The target was the U-box domain of Arabidopsis thaliana U-box domain-containing protein 34: RAPSHYFCPILREIMEEPEIAADGFTYERKAILAWLEKHNISPVTRQKLDHFKLTPNHTLRSAIRDWKSRVRFS

The starting binder was an antibody Fv: VH: QVQLVQSGAEVKKPGASVKVSCKAFGYSLIFYYVHWVRQAPGQGLEWVGWILFEFGYKNYAQKFQGRVTMTRDTSISTAYMELSRLRSDDTAVYYCARFIIGRNYFDIWGQGTMVTVSS VL: DIQMTQSPSSVSASVGDRVTIACRASESVYNNLNWYQQRPGKAPQLLIYAASNLQSGVPSRFSGSGSGTDFTLTINSLQPEDFATYYCQQAGGRTSTFGGGTKLEIK

Computed backbone of the complex, before any changes:
Amino acid sequence: RAPSHYFCPILREIMEEPEIAADGFTYERKAILAWLEKHNISPVTRQKLDHFKLTPNHTLRSAIRDWKSRVRFS
Amino acid sequence: QVQLVQSGAEVKKPGASVKVSCKAFGYSLIFYYVHWVRQAPGQGLEWVGWILFEFGYKNYAQKFQGRVTMTRDTSISTAYMELSRLRSDDTAVYYCARFIIGRNYFDIWGQGTMVTVSS
Amino acid sequence: DIQMTQSPSSVSASVGDRVTIACRASESVYNNLNWYQQRPGKAPQLLIYAASNLQSGVPSRFSGSGSGTDFTLTINSLQPEDFATYYCQQAGGRTSTFGGGTKLEIK
């Protein structure tokens, strides 16, 4: 089973394009973009976000892809 | 005081459909999934699926794929579960329960809706 | 789907006893394991979340332990109100699955 931090907090699916938001949490890109179109509050902390910039989480994306390749060969 | 209030008991014949409602009082569902869990008489709890209230994203247990539809009406804070092609083993109490984004547990449950399927 | 195996299916005990209930997942759920209490005719109520955290208002005689695949709910010094059915639940991913339940009966 995939580690719990590979799952989007909003969609509860393993992320394809993990993005770091202002709250320090990582989300699936399309889910957090849809959220920020409607809300300025963190989905997780319920506190106001300082900004709406998203940063790709390259380390997590690589970890997820490596995990997927191991599951495929086991 | 926060509550989830479900629609009343239903009696249905095999092959019919049933739609159960779950209305939230005293709070917004913006941050919540609404899950549906059923319990056949004398049996354990069985997860049916969830809907993310704000955006309508859904996930159903494999057993119910193709027979269950979860919807919501954000204007009246109400979630719905519809189960089609009913059969006698769908007889159960159907609960809604809420689940906040970022946590992994049900904190509030509805009172349950008895659905009886008999010929 | 993840299978949750709960044991025993029933247990008889007396007020004041210590009872332990086990839950096993078919694959690691890390600490994403919850325990619920259900009294007859009522909706379940949360007791323990994330394996070991007591929900607000739950008596300290309840405790949870374990991680990965093996989890335990312990009830110290049973009270009359503790005779109910207990369920474990995994909920850390896309789906959720309940154990089969443990009915705790008065001896």

Numbering is sequential along each chain rather than by an antibody scheme. Binder residues are marked VH or VL, and unmarked residues belong to the target. Every structure and outcome here was computed, and none was measured.

The site joined a loop running from P9 to E13, a patch around W35 flanked by K38, H39, P43 and R46, and the target's N-terminus. VH covered the W35 patch, VL met the N-terminus, and both chains closed around R12. The starting design served as the current lead until a variant beat it.

In trial 1, the VL N32→R + VL R94→F variant was predicted to bind far more weakly than the current lead. VL N32, in CDR-L1, had only grazed S4, while VL R94, in CDR-L3, had formed a salt bridge with E13. The variant could not be placed reliably on the target, so the contacts did not reveal which mutation mattered.

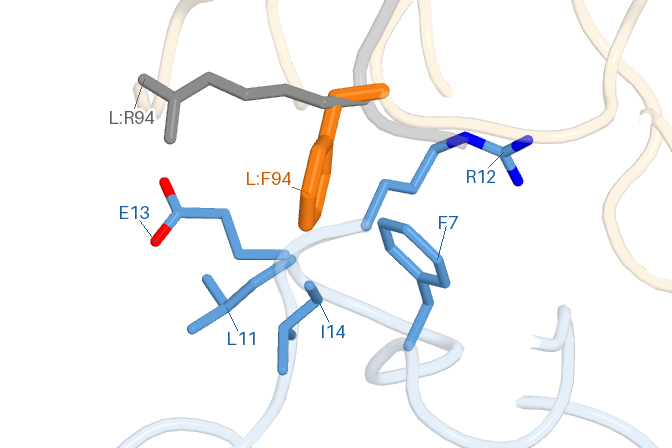
VL R94→F, overlaid on the earlier pose near F7, R12 and E13, with the old side chain gray, the new one orange and target residues blue. The close-ups each come from a single predicted structure, whose polar contacts are dashed; some don't hold up in repeat predictions, and the text doesn't count them.

Carrying VH R103→Q in trial 2, the binder was improved in predicted binding. This CDR-H3 arginine had sat close to the like-charged R46, whereas the neutral glutamine just brushed R12 and R46. Possibly the large guanidinium group fitted poorly beside another arginine, though charge need not have been the reason. This variant became the current lead.

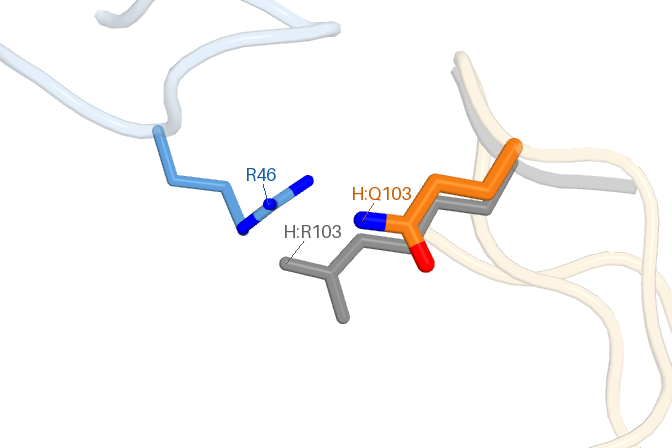
VH R103→Q beside target R46.

Swapping in VH Y33→S in trial 3 left a far weaker binder in the prediction. The CDR-H1 tyrosine had hydrogen-bonded to the backbone of P9 and I10 while resting against R12. Serine kept no steady contact, presumably because its hydroxyl could not reach as far. New contacts appeared elsewhere, but packing against K38, P43 and R46 was reduced.

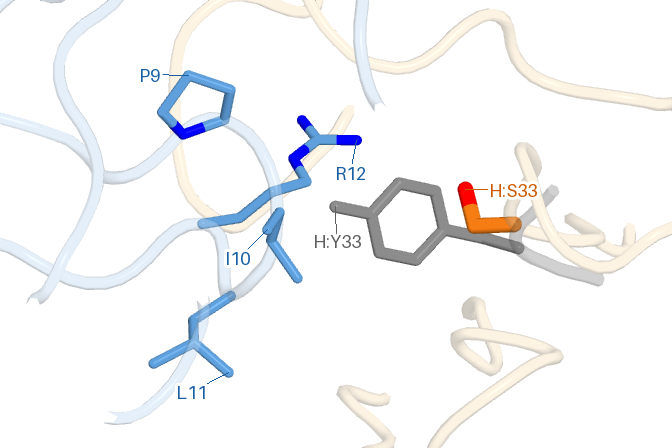
VH Y33→S with target P9, I10 and R12.

Trial 4's variant, VH F31→N + VL R94→L, was expected to bind far more weakly than the current lead. VH F31, in CDR-H1, had nestled among W35, I41, P43 and R46, and VL R94 had lain against E13. No dependable complex emerged. A small polar amide would plausibly fill that largely nonpolar patch poorly, but the pairing left this untested.

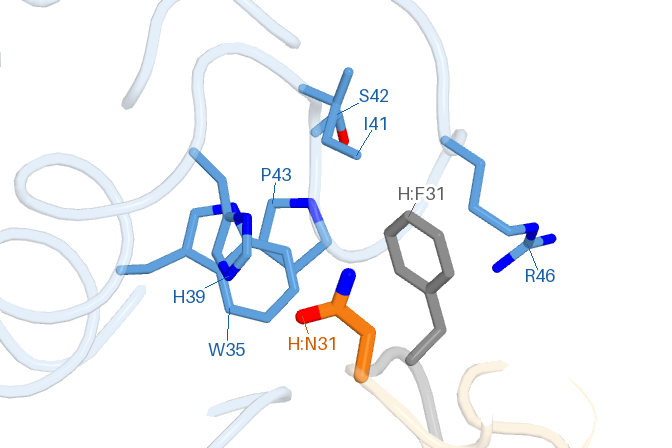
VH F31→N, overlaid on the earlier pose among target W35, I41, P43 and R46.

With VH L52→V + VH Y57→F in trial 5, modelled binding was severely impaired. In CDR-H2, VH L52 had skimmed I10 and VH Y57 had leaned on L11. Both mutations were conservative, shortening one side chain and removing a hydroxyl from the other, yet the variant had no clear binding position. The old contacts did not explain so large a loss.

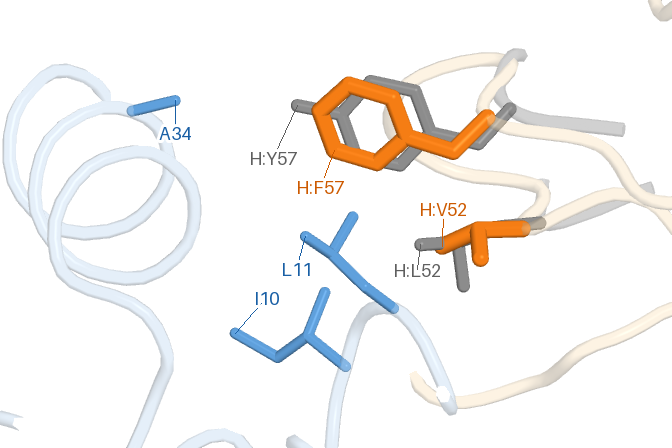
VH L52→V + VH Y57→F near target I10, L11 and A34.

Introducing VH I100→V + VL R94→F in trial 6 gave a much weaker predicted binder. The shorter valine in CDR-H3 nearly lost contact with R46. The phenylalanine still lay against E13 but offered no complementary charge, and VH I101 gained contact with I10. Either mutation could have been responsible.

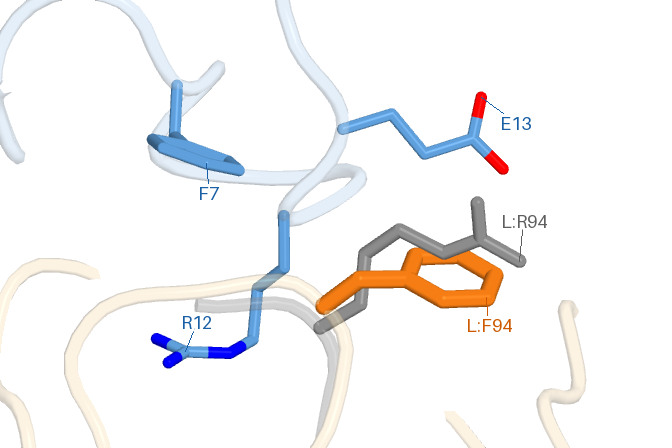
VL R94→F beside target F7, R12 and E13.

In trial 7, the VH L52→N + VL V29→D variant was computed to bind far more weakly. The asparagine gained a hydrogen bond to the I10 backbone, while the CDR-L1 aspartate gave up a faint contact with R1. Other contacts shifted too: VH F55 left K38, and VL Y30 lost its bond to the R1 backbone. A new hydrogen bond evidently did not guarantee a better interface.

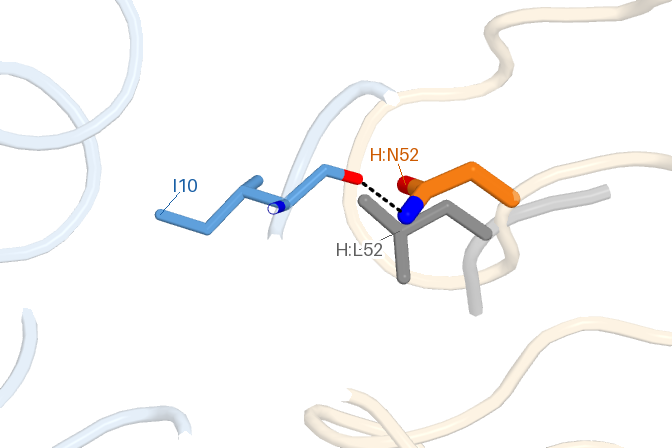
VH L52→N next to target I10.

Carrying VH N104→D + VL R94→A in trial 8, the binder showed better predicted binding than the current lead. In CDR-H3, the aspartate turned a hydrogen bond with R12 into a salt bridge, adding complementary charge with almost no change in shape. The alanine let go of E13 and only grazed F7 and R12, while VH Y57 gained packing against I10. The salt bridge was a plausible cause, although neither mutation was tested alone. Both were carried forward.

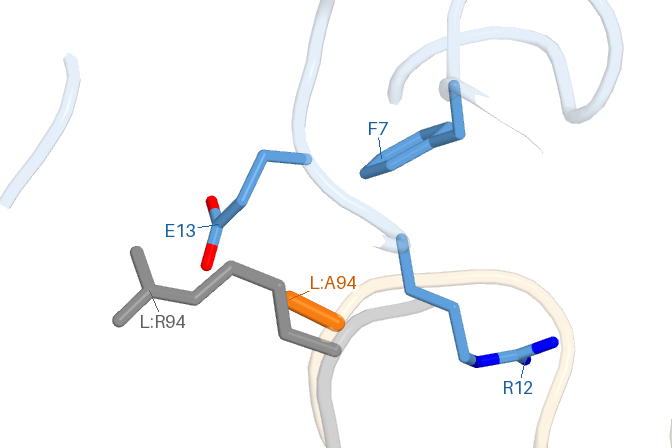
VL R94→A near target F7, R12 and E13.

Swapping in VH Q103→K in trial 9 left the binder about equally good by prediction. Lysine put a positive charge back near R46, and VH I30 gained contact with W35. This argued against simple repulsion as the whole explanation for trial 2. The current lead kept its glutamine.

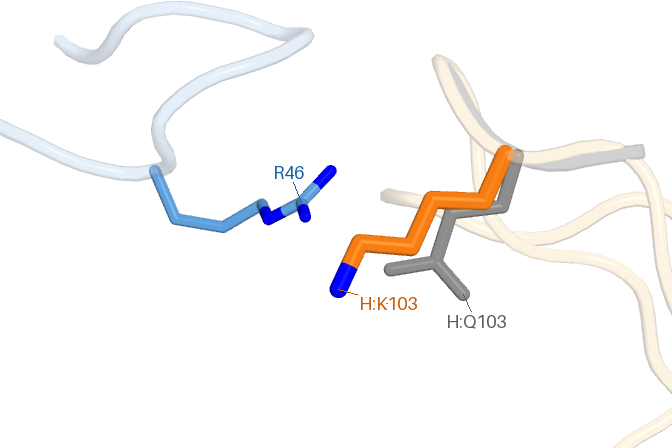
VH Q103→K beside target R46.

The VH Y33→K variant of trial 10 was predicted to bind far more weakly. Tyrosine had held the backbone of P9 and I10, and with lysine the complex could not be modelled with confidence. Lysine has length but lacks the rigid ring and hydroxyl, so it probably could not reproduce that grip.

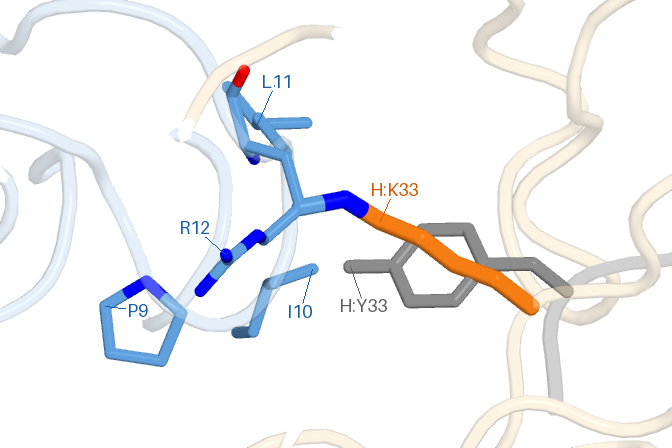
VH Y33→K with target P9, I10 and R12.

With VH Y33→L + VH I101→S in trial 11, computed binding was greatly impaired. Leucine could not supply the tyrosine's hydrogen bonds, and serine removed most of a nonpolar CDR-H3 side chain that had touched P9, W35 and P43. No trustworthy arrangement was found, and the two effects could not be separated.

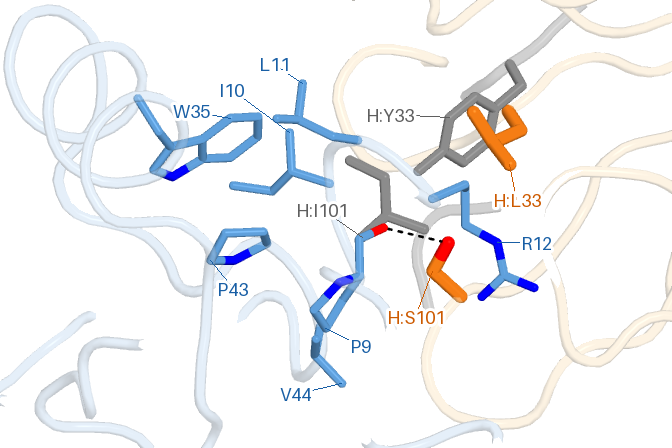
VH Y33→L + VH I101→S among target P9, I10, R12, W35 and P43.

Substituting VH Q103→E in trial 12 produced a binder predicted to be about as good as the current lead. Glutamate only brushed R12 and formed no salt bridge with R46. Neutral, positive and negative side chains had now fared alike here, suggesting a loosely engaged position, and glutamine stayed.

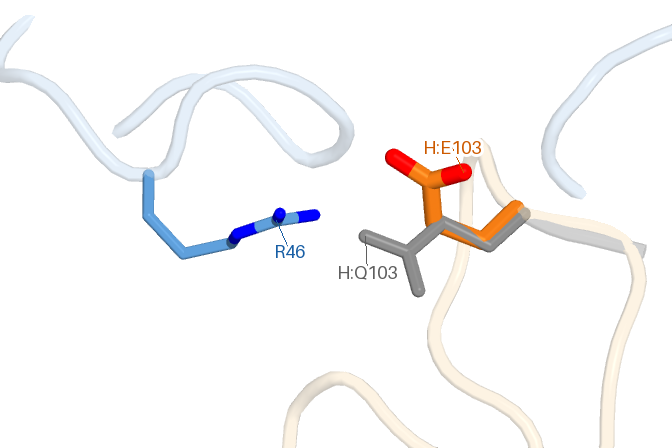
VH Q103→E beside target R46.

In trial 13, the VH Y33→T + VL G92→E variant was expected to bind far more weakly. The CDR-L3 glutamate settled against S4 and hydrogen-bonded to its backbone, but threonine made no lasting contact, and packing elsewhere against I10, W35 and R46 thinned. The result resembled that of VH Y33→S, so the glutamate's own effect remained unknown.

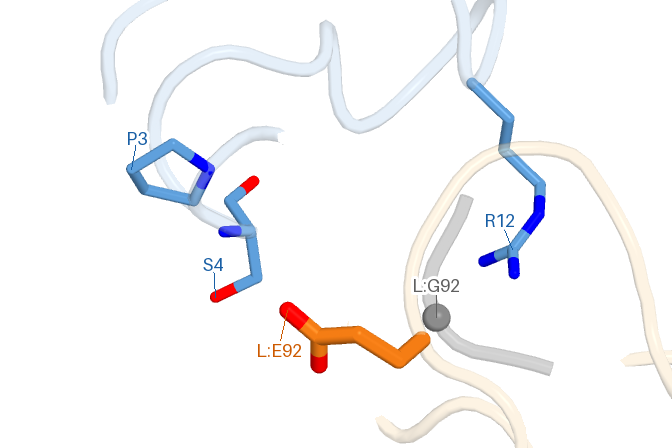
VL G92→E near target P3, S4 and R12.

Carrying VH Y33→Q + VH I101→V in trial 14, the binder was heavily impaired in modelled binding. Glutamine still lay against R12 but missed the backbone of P9 and I10. Valine kept P9 while losing W35 and P43, and VH F31 also came away from P43. Each replacement seemed to do only part of the original residue's job.

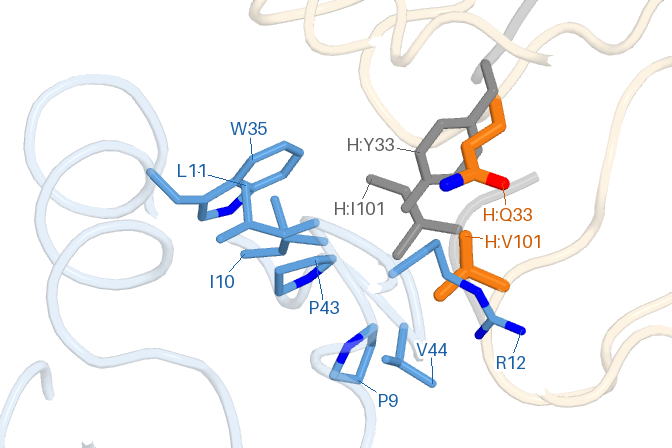
VH Y33→Q + VH I101→V among target P9, I10, R12, W35 and P43.

Swapping in VH E54→Q in trial 15 made for a far weaker predicted binder. In the current lead, this CDR-H2 glutamate formed a salt bridge with K38 and a hydrogen bond with H39. Glutamine, nearly identical in shape, kept only the hydrogen bond. With no other contact changing, the negative charge was very likely what mattered.

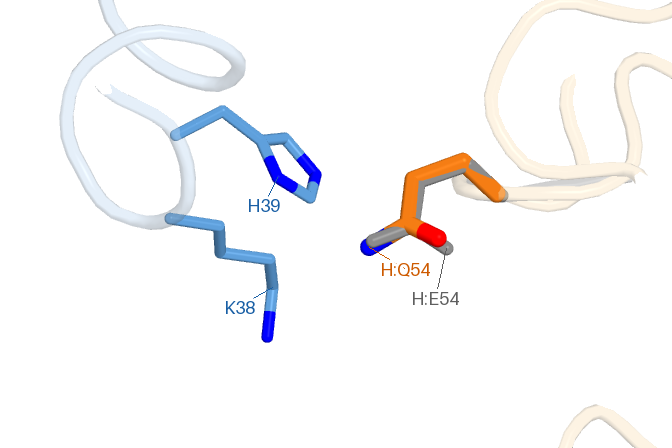
VH E54→Q facing target K38 and H39.

Trial 16's variant, VH F99→M + VL S28→E, was predicted to bind more strongly than the current lead. The CDR-H3 methionine rested against R12 as phenylalanine had, and the CDR-L1 glutamate, like serine, only skimmed R1. The gains came nearby: the VH Q103 backbone hydrogen-bonded to R12, and VL E27 to the R1 backbone. A flexible methionine may have let its loop settle around R12, or added negative charge may have suited R1. Both mutations were kept, with the credit unresolved.

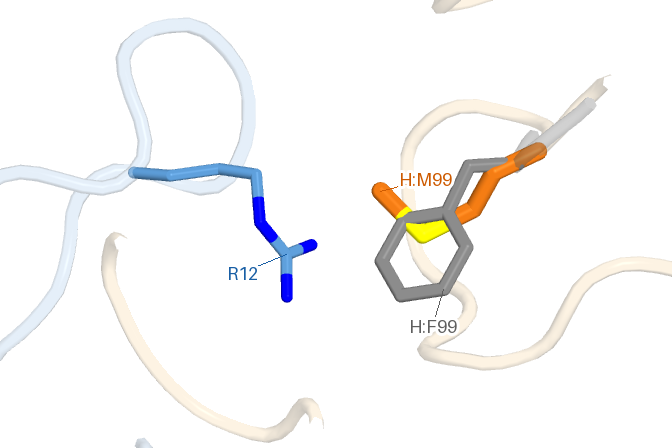
VH F99→M against target R12.

With VL E28→D + VL G92→S in trial 17, expected binding was essentially unchanged. The shorter aspartate had no steady contact, and serine stayed lightly in touch with S4 and R12. Some packing elsewhere against R1, P9 and I10 disappeared at no evident cost. Neither mutation was adopted.

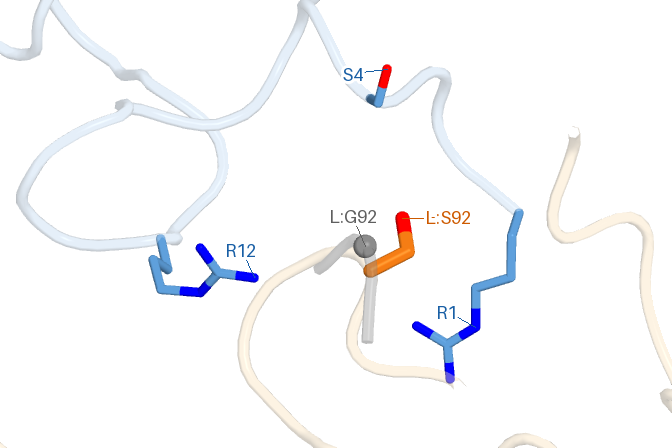
VL G92→S near target R1, S4 and R12.

Introducing VH Y33→I + VL G93→Y in trial 18 left a much weaker binder in the prediction. The new CDR-L3 tyrosine kept that position's backbone hydrogen bond to R12 and added packing against S4, F7 and R12. Isoleucine touched R12 but could not bond to P9 or I10, and contacts elsewhere with L11, K38 and H39 fell away. Losing VH Y33 was the likelier cause, given its single mutants.

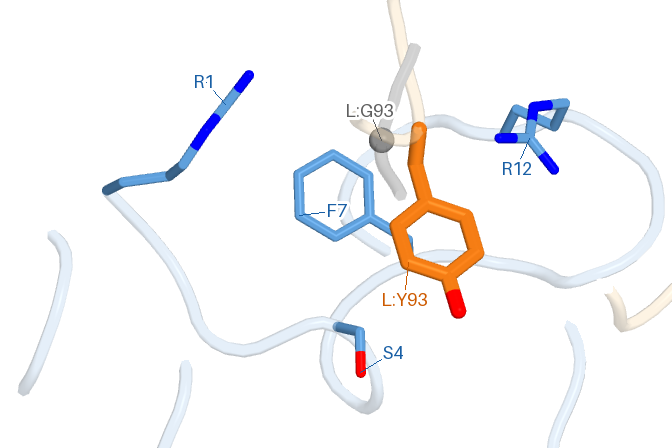
VL G93→Y among target S4, F7 and R12.

The best design overall came from trial 16 and was predicted to bind far better than the start, with a confidently modelled interface. It carried VH F99→M + VH R103→Q + VH N104→D + VL S28→E + VL R94→A.

Its sequence was: VH: QVQLVQSGAEVKKPGASVKVSCKAFGYSLIFYYVHWVRQAPGQGLEWVGWILFEFGYKNYAQKFQGRVTMTRDTSISTAYMELSRLRSDDTAVYYCARMIIGQDYFDIWGQGTMVTVSS VL: DIQMTQSPSSVSASVGDRVTIACRASEEVYNNLNWYQQRPGKAPQLLIYAASNLQSGVPSRFSGSGSGTDFTLTINSLQPEDFATYYCQQAGGATSTFGGGTKLEIK

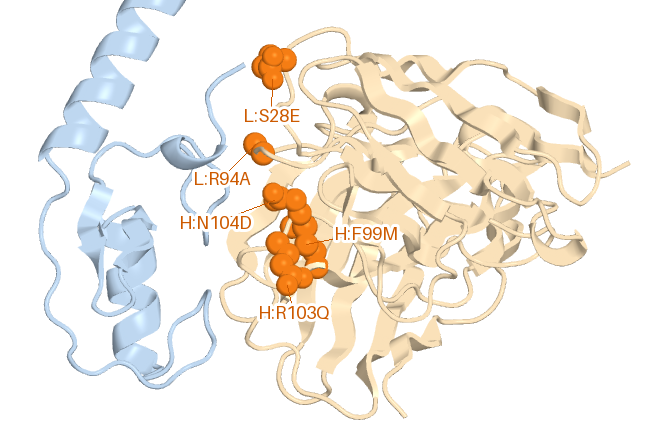
The whole final complex, with the target pale blue, the binder pale orange and side chains that differ from the start as orange spheres.

Taken together, the predictions favored a binder that gripped the backbone of P9 and I10 and enclosed R12. That meant tyrosine at VH 33, where every replacement, alone or paired, fared far worse. Around R12, the best design placed aspartate at VH 104, methionine at VH 99, tryptophan at VH 50 and backbone hydrogen bonds from both CDR3 loops. The predictions also favored glutamate at VH 54, facing K38. Evidence from paired mutations supported keeping large nonpolar side chains at VH 31, VH 100 and VH 101 over W35, P43 and R46, and retaining VH L52 and VH Y57 beside I10 and L11.

VH 103 accepted glutamine, lysine or glutamate, with arginine the one to avoid. An acidic VL 28 and a small VL 94 were compatible with the best predicted binding. Above all, the predictions disfavored neutralizing VH E54 or giving up VH Y33, even when new contacts formed elsewhere.